Design review of a nanobody against an XRE family transcriptional regulator

Target sequence, from a Bacillales XRE family regulator and possibly a single domain: MIRSNLKAIADEAGISISRLSAEINHGKETVRKMYNDDMERYPRELLDKLCKHFNCEPGDLIKFEKDE

Starting nanobody sequence: QVQLQESGGGLVQPGSSLRLSCAASGFSIRYAYLHWVRQAPGKGPEWVSIIRPNEDSTNYATSVKGRFSISRDNPSKTLYLQMNSLRPEDSAVYYCARQRASDDYDYTDLDSLDYRGQGTQVTVSS

Backbone model:
Amino acid sequence: MIRSNLKAIADEAGISISRLSAEINHGKETVRKMYNDDMERYPRELLDKLCKHFNCEPGDLIKFEKDE
Amino acid sequence: QVQLQESGGGLVQPGSSLRLSCAASGFSIRYAYLHWVRQAPGKGPEWVSIIRPNEDSTNYATSVKGRFSISRDNPSKTLYLQMNSLRPEDSAVYYCARQRASDDYDYTDLDSLDYRGQGTQVTVSS
Repeated sequence: MIRSNLKAIADEAGISISRLSAEINHGKETVRKMYNDDMERYPRELLDKLCKHFNCEPGDLIKFEKDE
Repeated sequence: QVQLQESGGGLVQPGSSLRLSCAASGFSIRYAYLHWVRQAPGKGPEWVSIIRPNEDSTNYATSVKGRFSISRDNPSKTLYLQMNSLRPEDSAVYYCARQRASDDYDYTDLDSLDYRGQGTQVTVSS
């Protein structure tokens, strides 16, 4: 299953959903959904903004976890 | 354990340059928001600068803008502050800090920072 890794990154960074939303200029509700792994579709624009902001790759933001 | 260890301070003349270092241990700085803060004797702490995980994304206090430059080297877990054109008013103990989790919107809010070191003394005397 594909899982969001945004919570782990944001928690390590010490940044809240509200502040991250402001820092990347993206809707707070959308950022919250990704943070909570409650996002069925990952917008290209959101992934681009997060990668630029965190200086990372899309594979750092979303992970494939084996179902067992 | 998480540690931030400042170094590079000293006694210098006005107009001199210094480079401060902050060595991190016990955590990765890859995604950290990192700050410099300073405190002069008998004064409250003053926010100096922030660098974000994207190292090109920085801000400075107006009192140091154009003279100070913050940078980071994630492989060596090190934060730097290049201080140029030093003035007597820059004399202080300098601390590095990481951002703590909070809903605080103001990145200059000192209460949102996690300090772990003893700081490094910078003294600029005429």

The site covers target residues I9 to E23, including the G14 to S16 loop between helices, and a second stretch from K52 to D60. In the binder's CDR1, R30 pairs with target D60, while Y31 and Y33 cover target I9, A13, I15, H53 and F54. CDR2 meets target E23 and K52 to F54, and CDR3 reaches target G14, S16, R19 and A22.

Numbering is sequential along each chain and follows no antibody scheme. Each candidate is built on the template, meaning the best design so far. All structures and binding outcomes here are computational estimates, and none has been measured.

1. Against the starting template, the A101Y candidate loses on predicted affinity. In CDR3, A101 rests against target G14, and their backbones share a hydrogen bond. The tyrosine variant yields no reliable pose, so contacts cannot explain the loss.

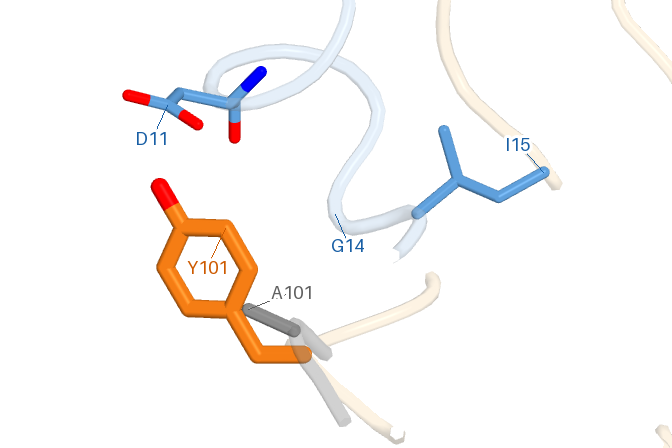
A101Y beside target D11, G14 and I15, with the old side chain gray, the new one orange and target residues blue. Each close-up shows one of several predicted models, with close polar atoms joined by dashes; the discussion ignores those that don't recur across predictions.

2. From what the model says, Y31F likely has little effect on binding. Without its hydroxyl, the ring keeps target I9 and F54 but leaves A13. Binder Y107 gains contact with target R19, while Q99 loses its hydrogen bond to that arginine and A101 its packing against target G14. The hydroxyl appears dispensable, but the template stays unchanged.

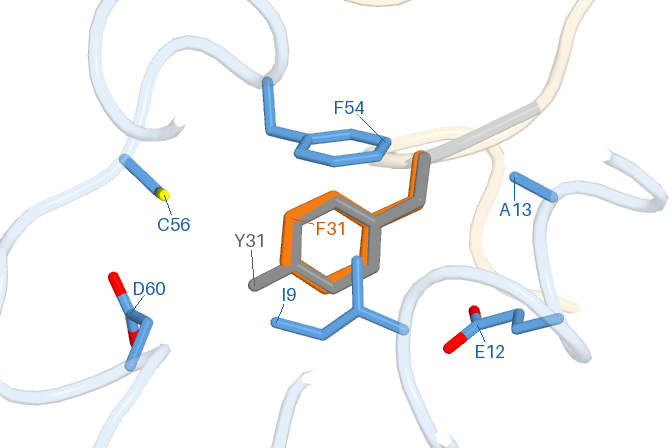
Y31F among target I9, E12, A13, F54, C56 and D60.

3. Under Y31H+N54Y, predicted affinity moves sharply downward. Histidine puts a more polar ring where Y31 covers hydrophobic target I9, A13 and F54. Tyrosine adds bulk where binder N54 hydrogen bonds to the backbone of target K52 and H53. Either could hurt, and no dependable pose emerges.

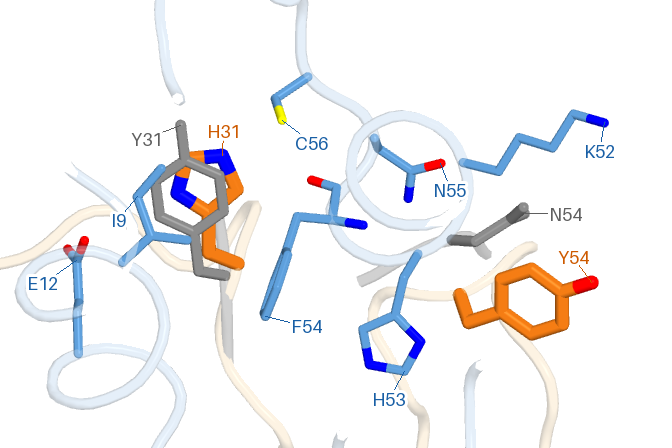
Y31H+N54Y with target I9, E12 and K52 through C56.

4. Computed for R30H+A101N: weaker binding to the target. Histidine is shorter than arginine and mostly neutral, so it probably cannot keep the salt bridge to target D60. Asparagine meanwhile adds a polar group beside target G14. The pose is uncertain, and the two effects cannot be separated.

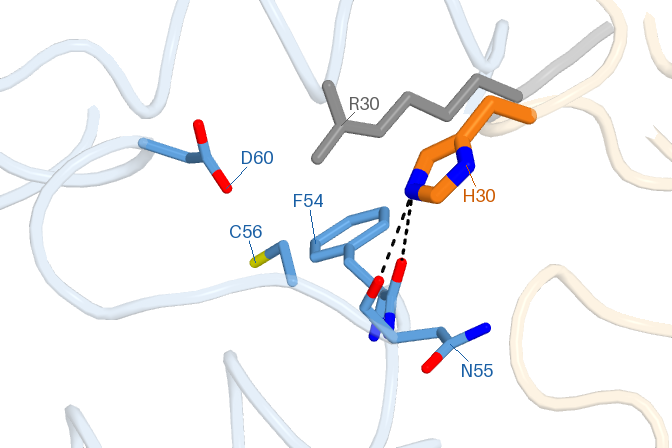
R30H near target F54, N55, C56 and D60.

5. Against the template, N54A loses heavily on predicted affinity. Alanine lacks the amide that hydrogen bonds to the backbone of target K52. The variant cannot be placed reliably, but this single replacement suggests that the asparagine side chain anchors CDR2.

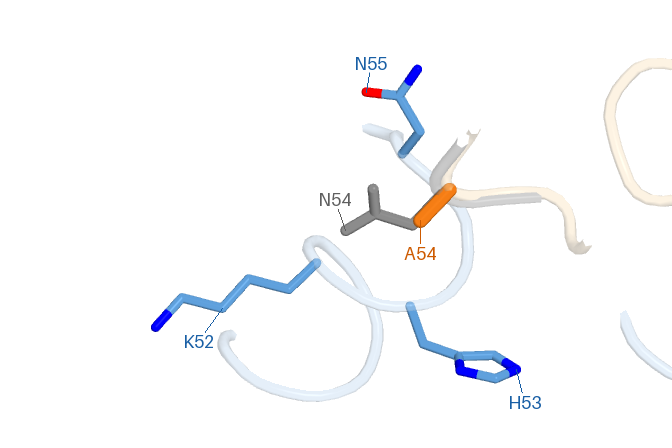
N54A beside target K52, H53 and N55.

6. The model suggests that R100K leaves binding about the same. Both side chains are positively charged, and either residue only grazes target G14, so there is apparently little to gain or lose in this CDR3 exchange. The template keeps arginine.

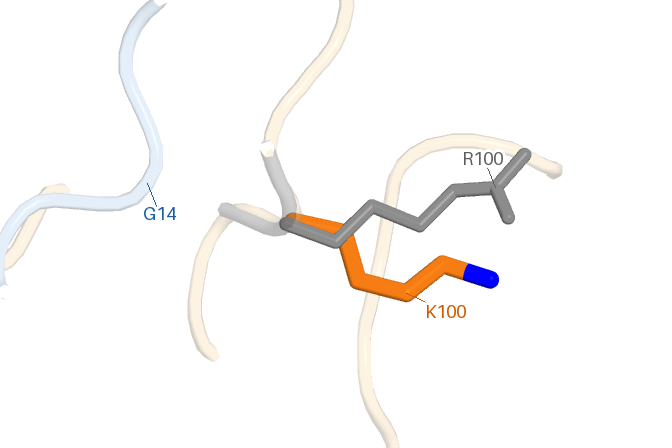
R100K next to target G14.

7. With P53M, expected affinity falls steeply. Binder P53 sits against target F54, and its ring restricts the CDR2 backbone. A long, flexible methionine may sacrifice both the fit and the loop shape, though there is no trustworthy pose to confirm this.

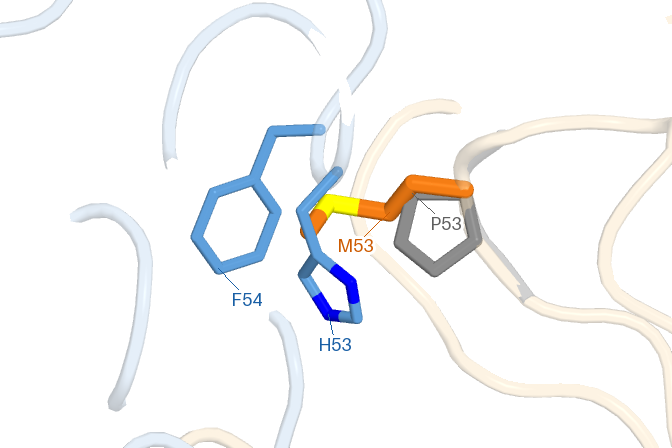
P53M overlaid on the earlier design's pose, with target H53 and F54.

8. Computed for Y31F+Y105S: tighter binding to the target. F31 again contacts target I9 and F54. In CDR3, the packing of Y105 against target A22 gives way to a hydrogen bond from the S105 backbone to target R19, which loses its bond to binder Q99. Since Y31F alone ties, the gain plausibly comes from the serine or the combination. Both replacements enter the template.

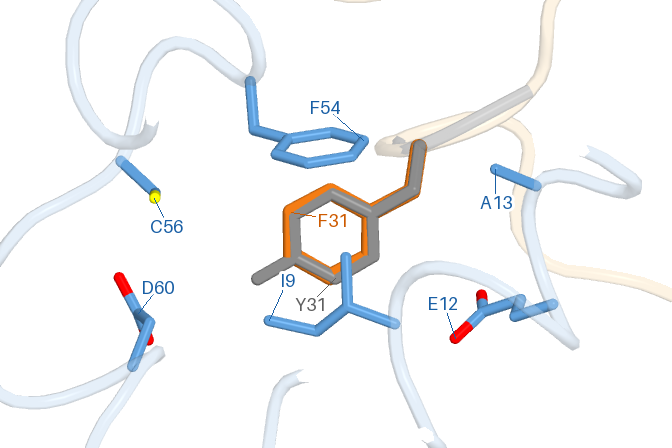
Y31F with target I9, E12, A13, F54, C56 and D60.

9. Against the new template, N54L+D103T loses on modelled affinity. Leucine touches target N55 but gives up the hydrogen bonds to target K52 and H53. Binder residue 103 barely reaches target S16 in either form, and that serine switches its hydrogen bond from binder S102 to D104. Given N54A, the missing amide is the likelier cause, though this pair does not isolate it.

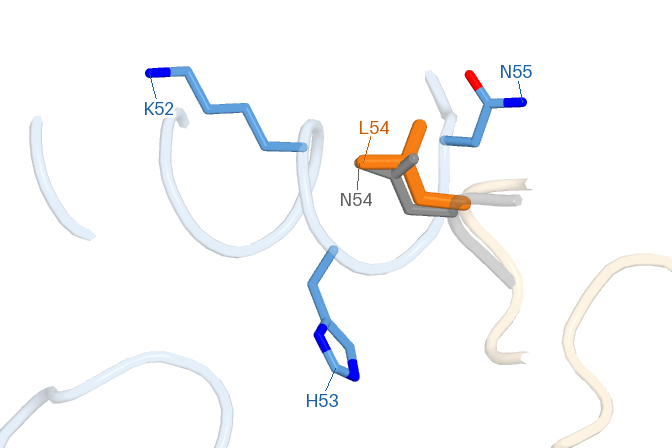
N54L beside target K52, H53 and N55.

10. From what the model says, F31T+D106R likely diminishes binding greatly. Threonine offers target I9 and F54 much less hydrophobic surface than phenylalanine does. D106R turns a negative charge positive near target R19, inviting repulsion. Both explanations are tentative, as the replacements come together and produce no credible pose.

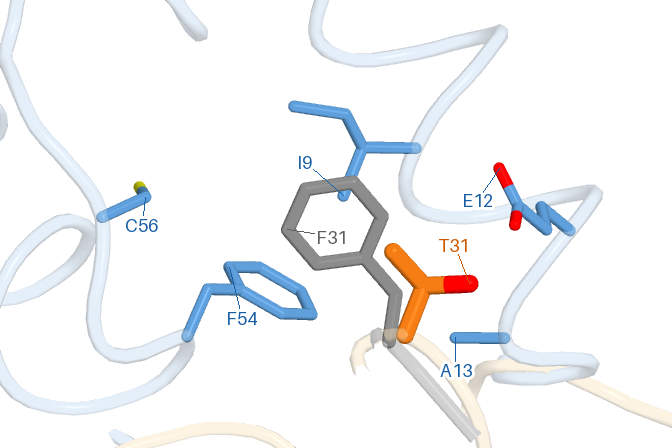
F31T overlaid on the earlier design's pose, with target I9, E12, A13, F54 and C56.

11. Under A101Y, predicted affinity moves upward. In this template A101 only rests against target G14, whereas tyrosine lies along target G14, I15 and S16 and makes a backbone hydrogen bond with the glycine. The same replacement loses in candidate 1, so context matters, perhaps because removing the bulky Y105 lets CDR3 accommodate a ring here. Y101 is carried forward.

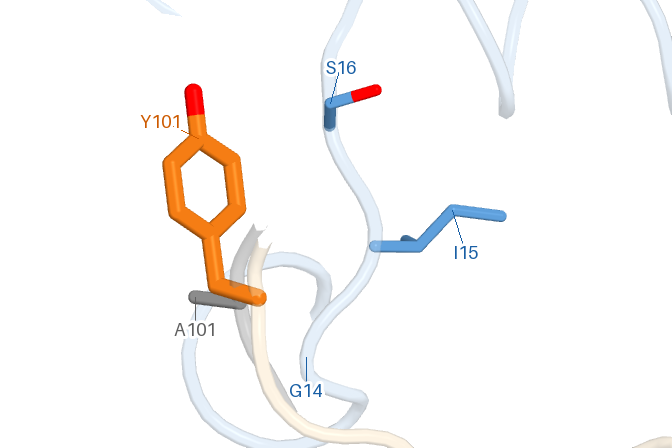
A101Y along target G14, I15 and S16.

12. Computed for Q99G: much tighter binding. Q99 only skims target A13, G14 and R19, and glycine skims just the first two. The gains lie elsewhere: binder F31 now reaches target E12, while R100 hydrogen bonds to that residue's backbone and packs against target G14. Glycine may give CDR3 the room or flexibility to settle closer. It joins the template.

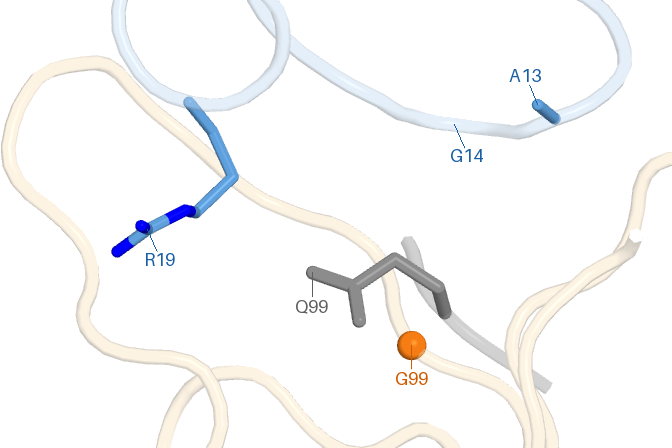
Q99G near target A13, G14 and R19.

13. Against this template, D103P loses by a wide margin on predicted affinity. By now D103 hydrogen bonds to target S16 and leans on S18. Proline instead contacts target Y35 and the backbone of target I17. Despite other new contacts, including a bond from binder R100 to target D11, both Y101 and S102 lose their backbone bonds to target S16, and F31 leaves target E12. Proline's rigidity probably redirects the loop.

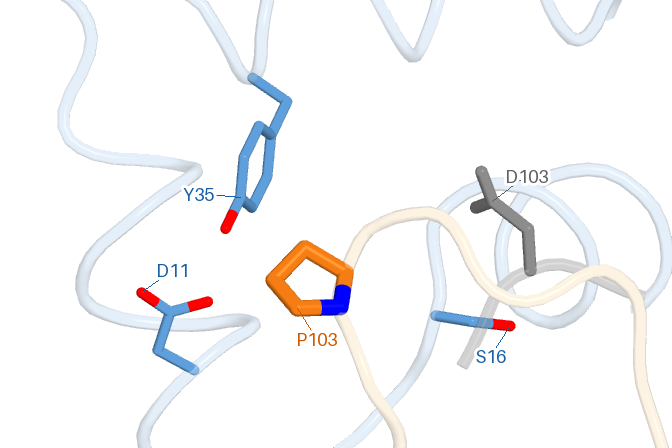
D103P with the old binder overlaid on the new pose, beside target D11, S16 and Y35.

14. The model indicates that Y101I likely weakens binding severely. In the current template, Y101 makes backbone hydrogen bonds with target G14 and S16 and packs against target I15 and R19. Isoleucine keeps all but the I15 contact. However, binder F31 and R100 lose their hold on target E12, and S105 its bond to target R19. A shorter, branched side chain seems to support the surrounding interface poorly.

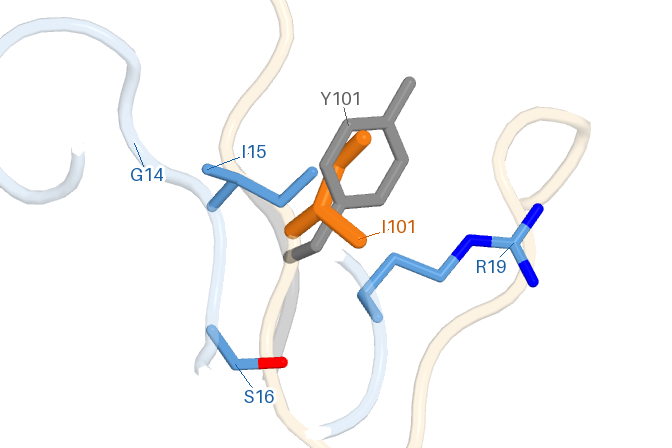
Y101I with target G14, I15, S16 and R19.

15. Under Y101M, modelled affinity moves downward. Methionine preserves the backbone bonds and the packing against target I15 and R19, and also reaches target E23. Binder R52 loses its packing on that glutamate, and the F31 and R100 contacts with target E12 disappear again. Keeping target I15 covered may explain why methionine costs less than isoleucine.

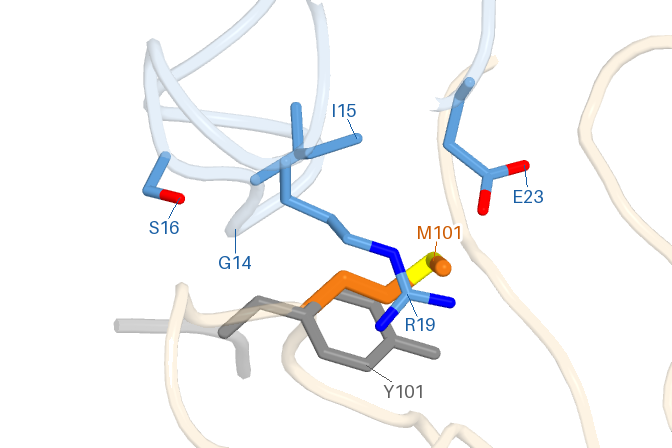
Y101M with target G14, I15, S16, R19 and E23.

16. Computed for Y101G: far weaker binding. Glycine merely brushes the target's G14 to S16 loop, losing the tyrosine's packing and both backbone bonds. The contacts with target E12 and the bond from binder N54 to target K52 also go. New contacts from Y33 to target A13 and Y107 to target R19 do not compensate. A large side chain apparently helps hold this backbone in place.

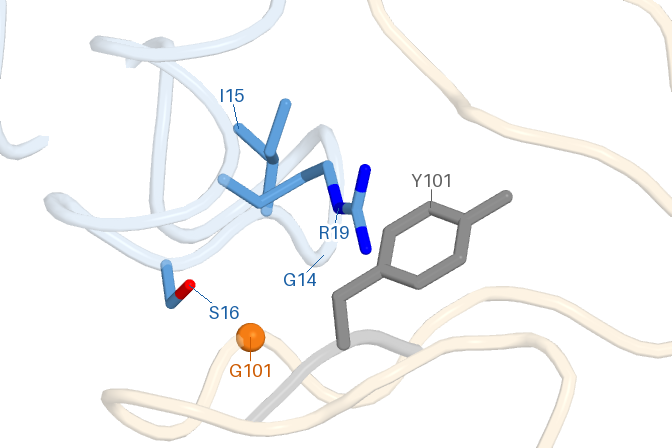
Y101G with target G14, I15, S16 and R19.

17. Against the template, Y33I loses badly on predicted affinity. Y33 spans target A13, I15 and H53 and hydrogen bonds to the histidine, whereas isoleucine scarcely reaches the first two. Binder F31, R52 and N54 also lose interactions with target A13, E23 and K52, respectively. The tyrosine probably ties the two halves of the site together.

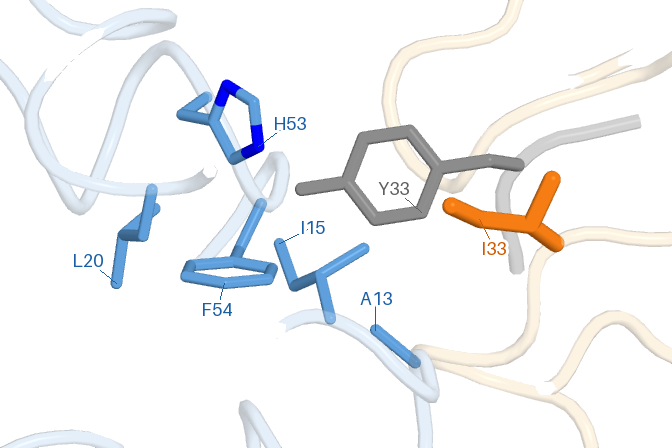
Y33I among target A13, I15, L20, H53 and F54.

The best design is candidate 12, which carries Y31F+Q99G+A101Y+Y105S. Its interface is modelled with confidence, and it is predicted to bind far better than the starting nanobody.

Final sequence: QVQLQESGGGLVQPGSSLRLSCAASGFSIRFAYLHWVRQAPGKGPEWVSIIRPNEDSTNYATSVKGRFSISRDNPSKTLYLQMNSLRPEDSAVYYCARGRYSDDSDYTDLDSLDYRGQGTQVTVSS

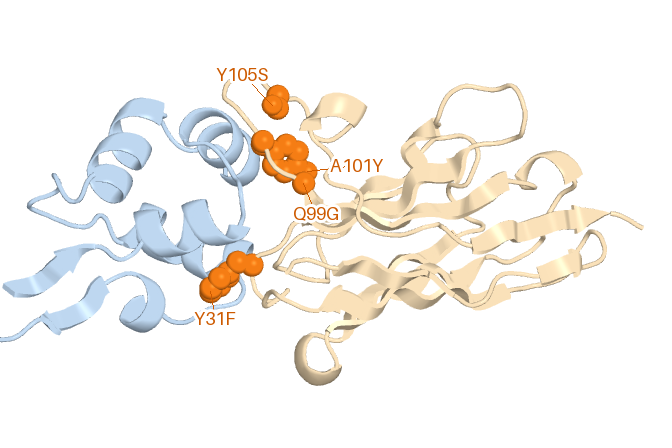
The whole final complex, with the target pale blue, the binder pale orange and side chains that differ from the start as orange spheres.

The predictions favor aromatic rings over the target's hydrophobic patch: phenylalanine or tyrosine at binder position 31 against target I9 and F54, and tyrosine at 33 linking target I15 to H53. In CDR2 they favor proline at 53 and asparagine at 54, whose amide reaches the target backbone. Binder R30 and R52 add salt bridges to target D60 and E23, though neither is tested alone.

In CDR3, they favor a loop that hydrogen bonds along target E12 to R19. The preferred combination is glycine at 99, serine at 105 and tyrosine at 101, with that tyrosine helping only once Y31F+Y105S is present. Binder D103 then bonds to target S16, and D106 forms a salt bridge with target R19. The predictions argue against proline at 103, against replacing P53 or N54, and against giving up the rings at 33 and 101. Polar residues at 31 and a positive charge at 106 also look unfavorable, although that evidence comes only from paired replacements.